Editing a minibinder against a Mucilaginibacter cupin domain

The surface this binder covers is mostly β-sheet, with exposed nonpolar side chains bordered by lysines and arginines. It belongs to the target, a cupin domain-containing protein from Mucilaginibacter. The structures and binding effects described here are all computed predictions, and none has been measured.

Target sequence: MIIKKILAELGTTDRPLSKIIKTGDSFKTMAIGLKKGVTWRDHKAIMPTKLMVMEGRVTYVQGEKKVELDKFDDLDIPVNIVHSLQAAENSICILIQG

Starting binder, 92 residues: NEKEAMQIAKDFLKEALSKAGVEAKNPEVLSIGPQEENGIKNYNVFIHFSFFSKKKGKENEAVATVYFELSEKGARLTDIDLSSEIRDDLAN

Co-folded model of the target and the binder:
């Protein structure tokens, strides 16, 4: 019930919500919920990351580069590159790191 | 440096959970975001960890984001966001 739980909690915070889907020795898969208007502040990933949008719409921001991601779009996020995610709509993303 | 900031964040997480009766095991930083305002560095550090869930009676996993300030006076914890896996376990 991971996605349903995130959807139920979206309205409770102005910060990203996260839940673990599955982890292995070399990878982690997580769900990230972003209420409309929420920004996951500038950060950089320690491991290569695939971002997949399962619901909503998010903007990936890397300096002056902006990539609009709609439902079912995906993007590879490289290690050590500062970026943010801005939710244009209530959104659910899958992150695969490893 | 960034390696020190990661360790500071892990230590804050372990201390906070220990006060709630939970041992955070094998913390691993997944992302780090320094920001600087008025000579003070603000960090957000996203951490994966495992813990023994009293509610489930077994090992579980969670993530947290630790927010802290680093200045000449040292490190000051400002907030910790816990994922629901651990929040639900701490709520009776």
């Amino acid at each position: 019930m991971i996605i349903k739980k995130i959807l139920a909690e979206l309205g409770t915070t102005d910060r990203p919500l996260s839940k673990i889907i599955k982890t292995g020795d070399s990878f982690k898969t997580m769900a990230i919920g972003l209420k409309k208007g929420v920004t996951w502040r500038d950060h950089k990933a320690i491991m290569p990351t695939k971002l997949m949008v399962m619901e909503g719409r998010v903007t990936y921001v890397q300096g002056e580069k902006k990539v609009e991601l709609d439902k079912f779009d995906d993007l590879d996020i490289p290690v050590n590159i500062v970026h943010s995610l801005q939710a244009a709509e209530n959104s659910i993303c899958i992150l695969i790191q490893g | 440096n960034e390696k020190e900031a990661m360790q500071i964040a892990k230590d804050f997480l372990k201390e906070a959970l220990s006060k709630a009766g939970v041992e955070a095991k094998n913390p691993e930083v997944l992302s780090i975001g320094p920001q600087e305002e008025n000579g003070i560095k603000n960090y957000n550090v996203f951490i994966h960890f495992s813990f023994f869930s009293k509610k489930k009676g077994k090992e579980n996993e969670a993530v947290a984001t630790v927010y802290f300030e680093l200045s000449e006076k040292g490190a000051r914890l400002t907030d910790i966001d816990l994922s629901s896996e651990i929040r639900d376990d701490l709520a009776n």

In the starting model, strand 1 of the binder pairs with the target, making backbone hydrogen bonds from L30 and I32 to target I46 and K44, respectively. Binder F46, in strand 2, rests against target S18, M30 and W40. Around these contacts, binder E2, E28 and D79 form salt bridges with target K44, K28 and R15, in that order. This design is the current lead until a variant improves on it.

1. Say we engineer N44E and A62E into the binder. Is the prediction a gain, a loss, or no real change in binding? Result: A loss, so neither edit is kept. In strand 2, E44 only grazes target R41, as the asparagine does, and in strand 3, position 62 stays at the fringe of target I20. Elsewhere the contacts shift: binder F46 leaves target M30, E85 loses its hydrogen bond to the target I20 backbone, and R87 loses its salt bridge to target E9. The unpaired new charges may unsettle the fit, but their effects cannot be separated here.

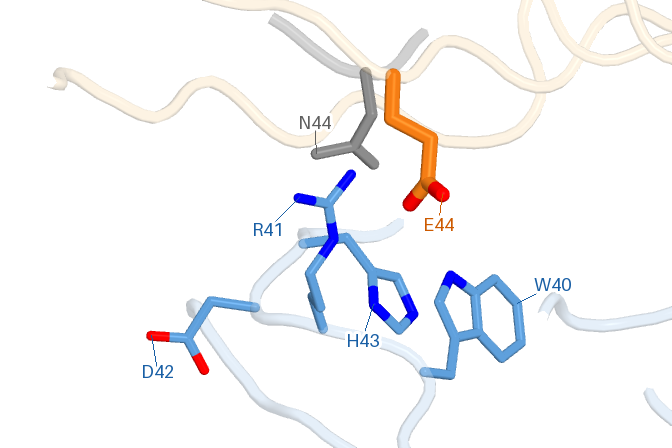
Binder edit N44E near target W40, R41, D42 and H43, with the old side chain gray, the new one orange and target residues blue. Dashes in these pictures mark polar contacts in a single prediction; the text counts only contacts that most of the models share.

2. Does predicted binding survive D79E intact? Result: Yes, about unchanged, and the current lead stays. Both aspartate and glutamate at this strand 4 position form a salt bridge with target R15. The long, flexible arginine can probably accommodate either length of acid.

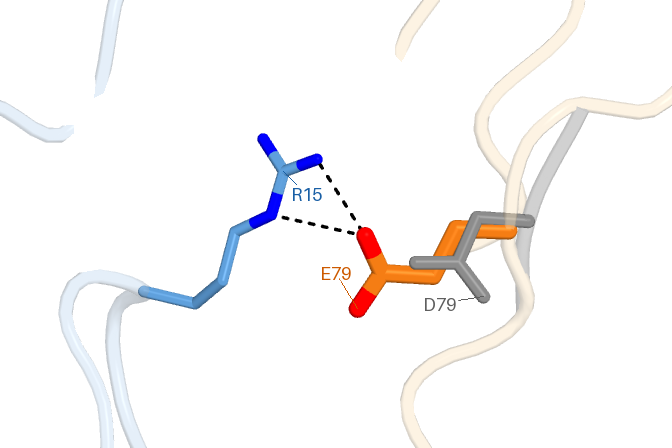
Binder edit D79E with target R15.

3. Is the variant with N44E and H48L predicted to be worse at binding the target than the current lead? Result: No, it is better, and both edits are carried forward. In strand 2, H48 lies against target K28, whereas L48 also reaches target I20 and T23. Leucine plausibly suits this patch of methyl groups and the hydrocarbon stem of the lysine. Meanwhile, binder E44 turns a glancing contact with target R41 into a salt bridge, which it does not do in variant 1. The gain belongs to the pair, since neither edit is tried alone.

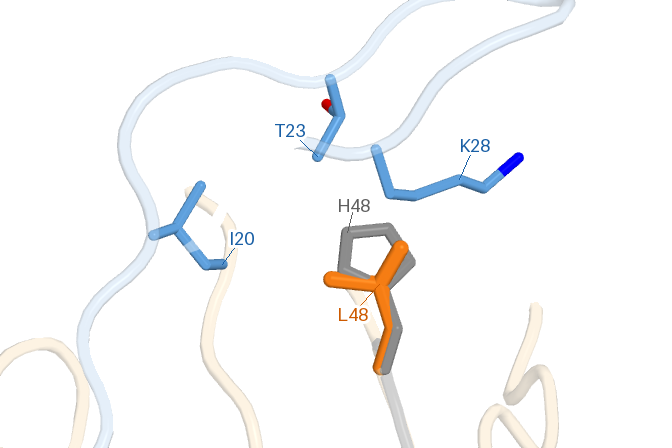
Binder edit H48L with target I20, T23 and K28.

4. Is the modelled binding to the target lower or higher after Y67L? Result: Lower, so the tyrosine stays. Binder Y67, in strand 3, lies against target R15, while leucine only skims target R15 and R41. A broad aromatic ring is a good partner for the flat, charged end of arginine, and the shorter, branched leucine probably cannot replace that surface.

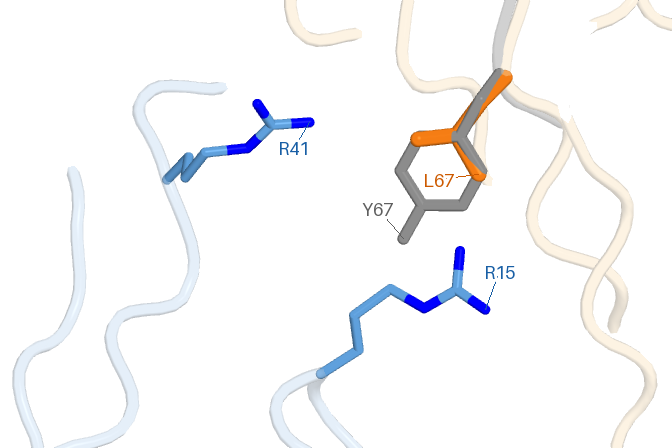
Binder edit Y67L with target R15 and R41.

5. Suppose we put E44Q and Y67F into the binder. Gain, loss, or no real change in predicted binding? Result: No real change, and neither edit is adopted. Binder F67 keeps the contact with target R15, which, alongside variant 4, suggests that the ring matters more than the hydroxyl. Binder Q44 gives up the salt bridge to target R41 but still rests against it. New hydrogen bonds to that arginine from binder Q35, N42 and the G33 backbone may compensate.

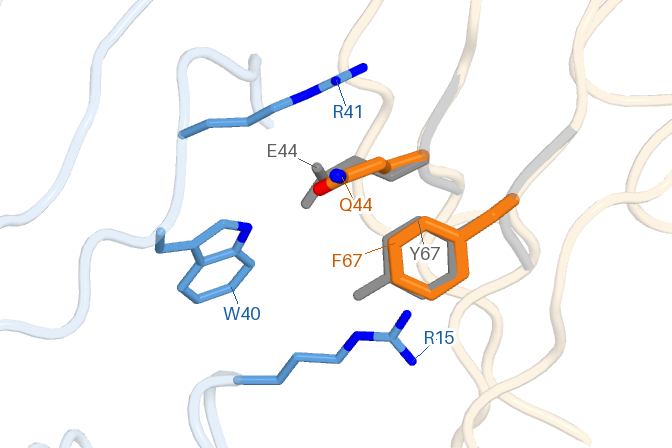
Binder edits E44Q and Y67F with target R15, W40 and R41.

6. Does modelled binding come through V63L intact? Result: Yes, and it improves, making this variant the current lead. From strand 3, V63 contacts target S18 and I20. Leucine keeps those contacts and extends to target K19 and M30, so its extra carbon probably fills space over the target's sheet that valine leaves open. Binder L30 also settles against target K28 and gains a hydrogen bond from its backbone to target Q97.

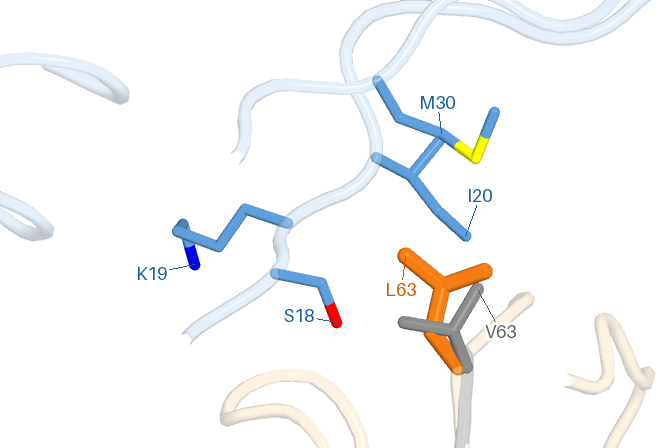
Binder edit V63L with target S18, K19, I20 and M30.

7. Is the variant with E2D and N42D expected to bind worse than the current lead? Result: No, it is equivalent, and the edits are set aside. In helix 1, D2 preserves the salt bridge to target K44. In strand 2, N42 has no lasting target contact, while D42 pairs with target R41. Binder E44 also gains a hydrogen bond to target W40. The new salt bridge may add little because R41 already has acidic partners.

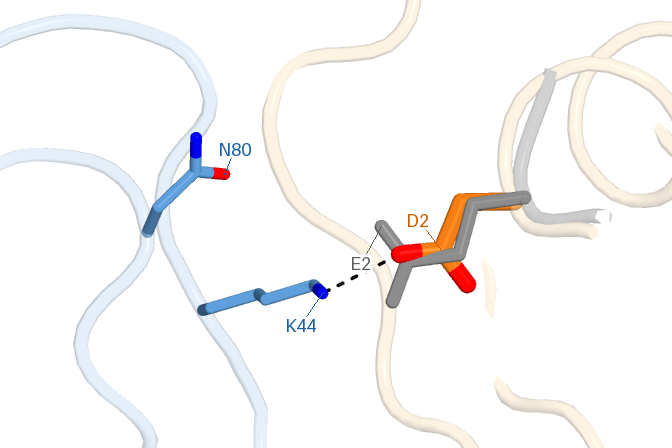
Binder edit E2D with target K44 and N80.

8. Is predicted binding lower or higher after I32P? Result: Much lower, and the edit is dropped. Like isoleucine, P32 touches target K44 and makes a backbone hydrogen bond with it, and it also reaches target I46. The losses fall elsewhere: binder L30 gives up its backbone hydrogen bonds to target I46 and Q97, and binder M6 parts from target I46. Proline restricts backbone angles and has no amide hydrogen, so it probably distorts strand 1 where it pairs with the target.

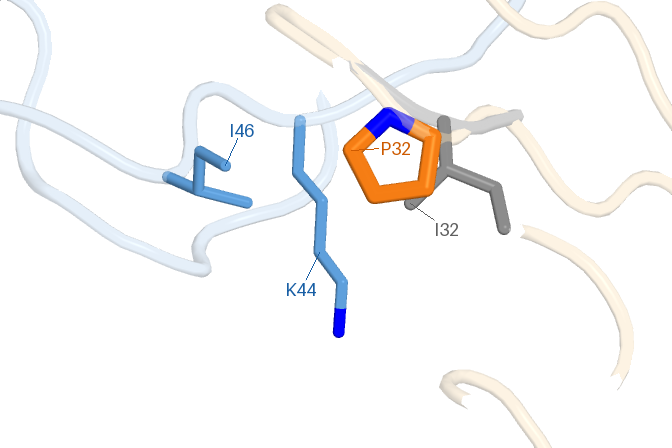
Binder edit I32P with target K44 and I46.

9. Say we build E2D and Q7E into the binder. Should we expect a gain, a loss, or no real change in binding? Result: No real change is predicted, so the current lead stands. Both edits are in helix 1. Binder D2 again holds the salt bridge to target K44, and position 7 makes no consistent target contact as either glutamine or glutamate.

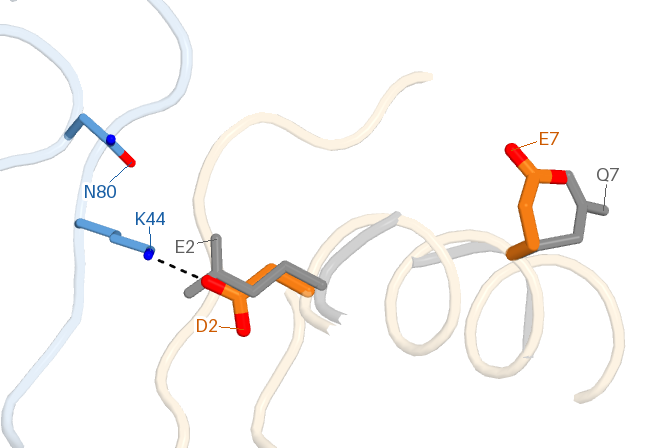
Binder edits E2D and Q7E with target K44 and N80.

10. Does computed binding survive G33Q intact? Result: No, it weakens greatly, and glycine is retained. Binder G33, in strand 1, only brushes target D42 and H43. Glutamine presses against target R41, D42 and H43 and hydrogen bonds to the D42 backbone, while binder Q35 loses its own bond to that backbone. These contacts alone do not explain so large a loss. A side chain may crowd the target loop, or the strand may need a backbone shape that glycine adopts more easily.

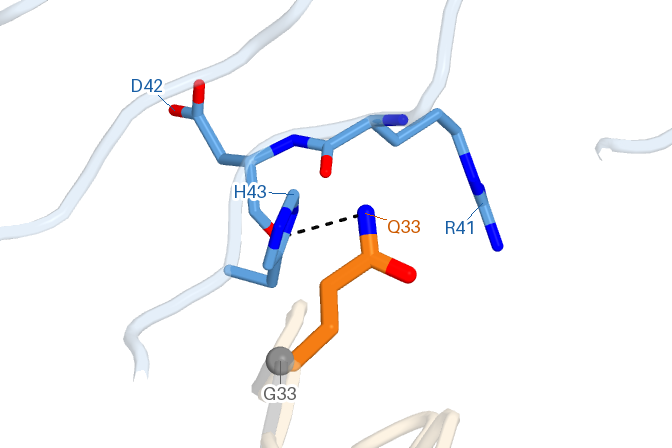
Binder edit G33Q with target R41, D42 and H43.

11. Is the variant with L63P and E85Y predicted to bind worse than the current lead? Result: Yes, far worse, and neither edit is kept. Binder P63 still meets target S18, I20 and M30 but loses K19. In helix 2, E85 lies along target K19 and I20 and hydrogen bonds to the I20 backbone, whereas Y85 lacks that bond and hardly reaches them. Binder L30 also loses target M30 and Q97, and binder L48 loses target T23. A proline disturbing strand 3, the missing hydrogen bond, or both could be responsible.

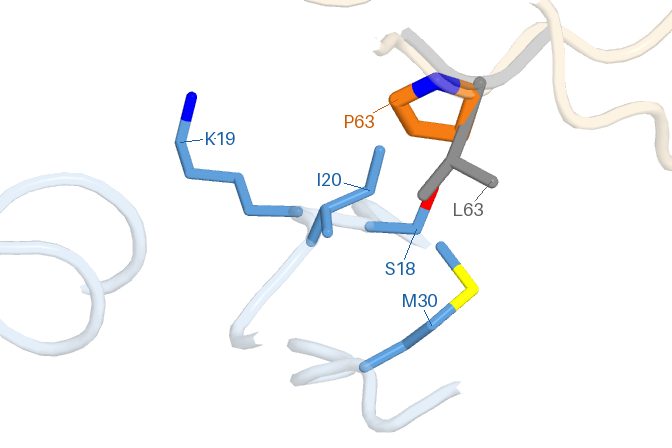
Binder edit L63P with target S18, K19, I20 and M30.

12. Is computed binding lower or higher after E2Y and D79N? Result: Neither; it is essentially the same, and the current lead remains. Binder Y2 leans on target K44 in place of the salt bridge, and N79 keeps only a faint contact with target R15. Binder E44 gains a hydrogen bond to target W40. The lost salt bridges may be worth little, as is common where water competes for charged groups.

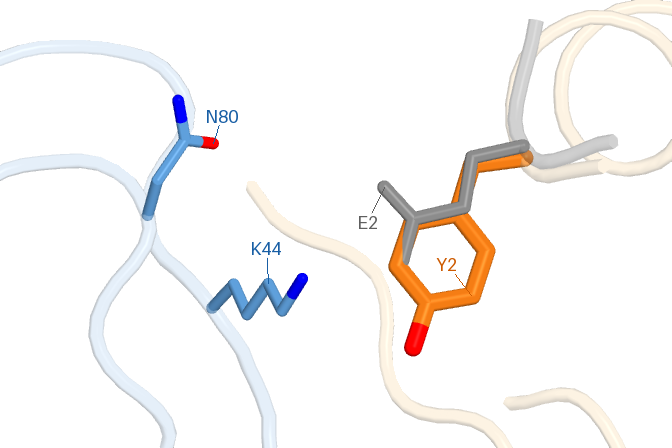
Binder edit E2Y with target K44 and N80.

13. Suppose we introduce N42D alone. Gain, loss, or no real change in modelled binding? Result: No real change, so the edit is not carried forward. Previously without a stable partner, position 42 now makes a salt bridge and a backbone hydrogen bond to target R41. Binder E44 gains contacts with target W40 and R41, but binder Q35 loses its bond to the target D42 backbone. As in variant 7, more acid near this arginine brings no net benefit.

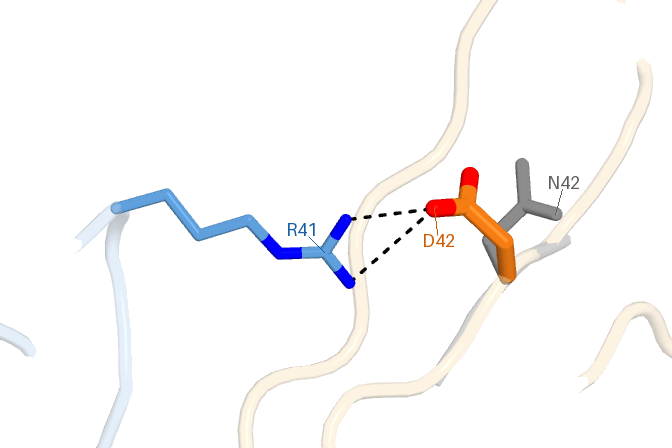
Binder edit N42D with target R41.

14. Does predicted binding remain intact after D11N? Result: Yes, about as before, and the current lead is unchanged. Neither aspartate nor asparagine at this helix 1 position holds a contact with the target, so removing the charge probably goes unnoticed at the interface.

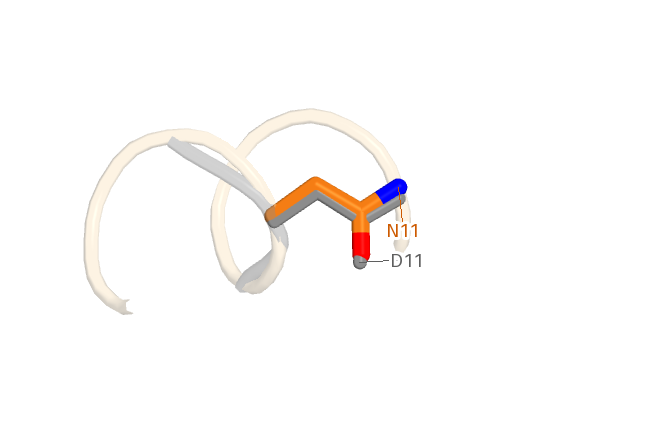
Binder edit D11N, with no target residue close enough to be drawn.

15. Is the D79N variant expected to be worse at binding the target than the current lead? Result: No, it is equivalent, and D79 stays. The salt bridge to target R15 fades to a marginal contact, this time with no second edit to mask a cost. In the current lead, binder D81 also pairs with R15 and Y67 lies against it, which may make the charge at position 79 redundant.

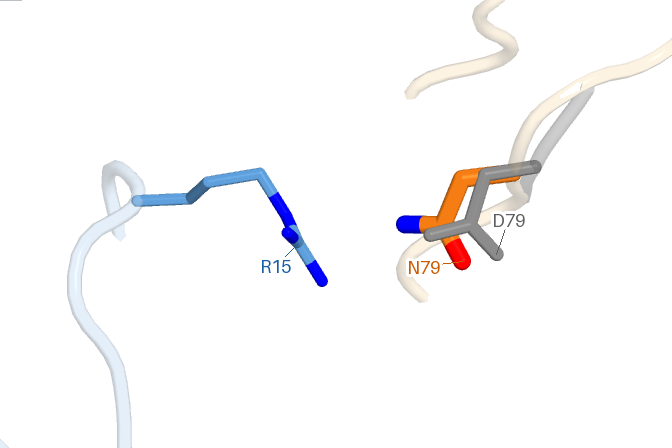
Binder edit D79N with target R15.

16. Is predicted binding lower or higher after L48F and D81P? Result: Neither; it is about the same, and the edits are left out. Binder F48 covers target I20, T23 and K28 as leucine does, suggesting room for a larger nonpolar group. In strand 4, P81 gives up the salt bridge to target R15. Binder E44 also loses its salt bridge to target R41, while binder G33 and N42 gain hydrogen bonds to that arginine. Opposing effects could be cancelling.

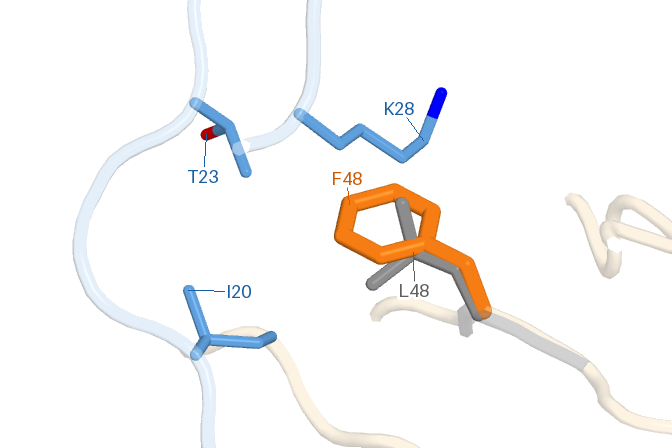
Binder edit L48F with target I20, T23 and K28.

The best design overall is variant 6, which carries N44E, H48L and V63L. It is predicted to bind far better than the starting design, and its interface is modelled with confidence.

Final binder: NEKEAMQIAKDFLKEALSKAGVEAKNPEVLSIGPQEENGIKNYEVFILFSFFSKKKGKENEALATVYFELSEKGARLTDIDLSSEIRDDLAN

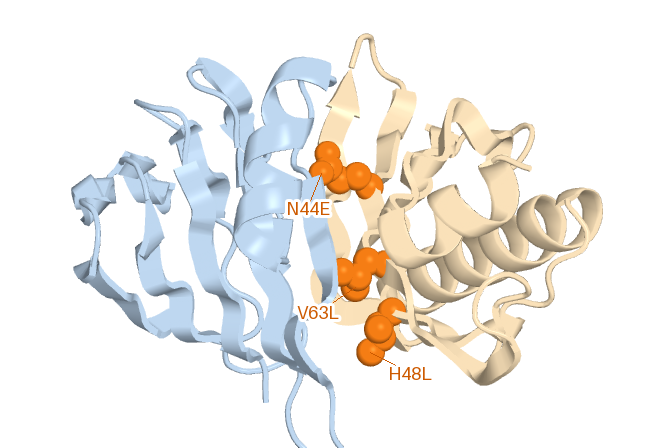
The whole final complex, with the target pale blue, the binder pale orange and the side chains changed by N44E, H48L and V63L as orange spheres.

On this target, the predictions favor nonpolar side chains that cover the sheet around target I20 and M30. Binder F46, L48 and L63 form that cover. The clearest evidence is at position 63, where leucine alone improves on valine. Leucine at 48 arrives in an improvement shared with E44, and phenylalanine appears tolerated there. Against target R15, the predictions favor an aromatic ring at binder position 67 over leucine.

They also favor an undisturbed strand 1, with the backbones of binder L30 and I32 bonded to target I46 and K44, and glycine at position 33. The edits most clearly to avoid are I32P, G33Q and the combination of L63P with E85Y, while N44E paired with A62E carries a smaller predicted cost. The effect of proline seems to depend on its location, since the variant with proline at 81 holds level.

Acidic binder residues complement target R15, K28, R41 and K44 around the rim, but variants that lose a salt bridge from position 2, 44, 79 or 81, or add one from 42, fare about the same. The predictions favor close nonpolar packing and preserved backbone pairing over further charge at the edges.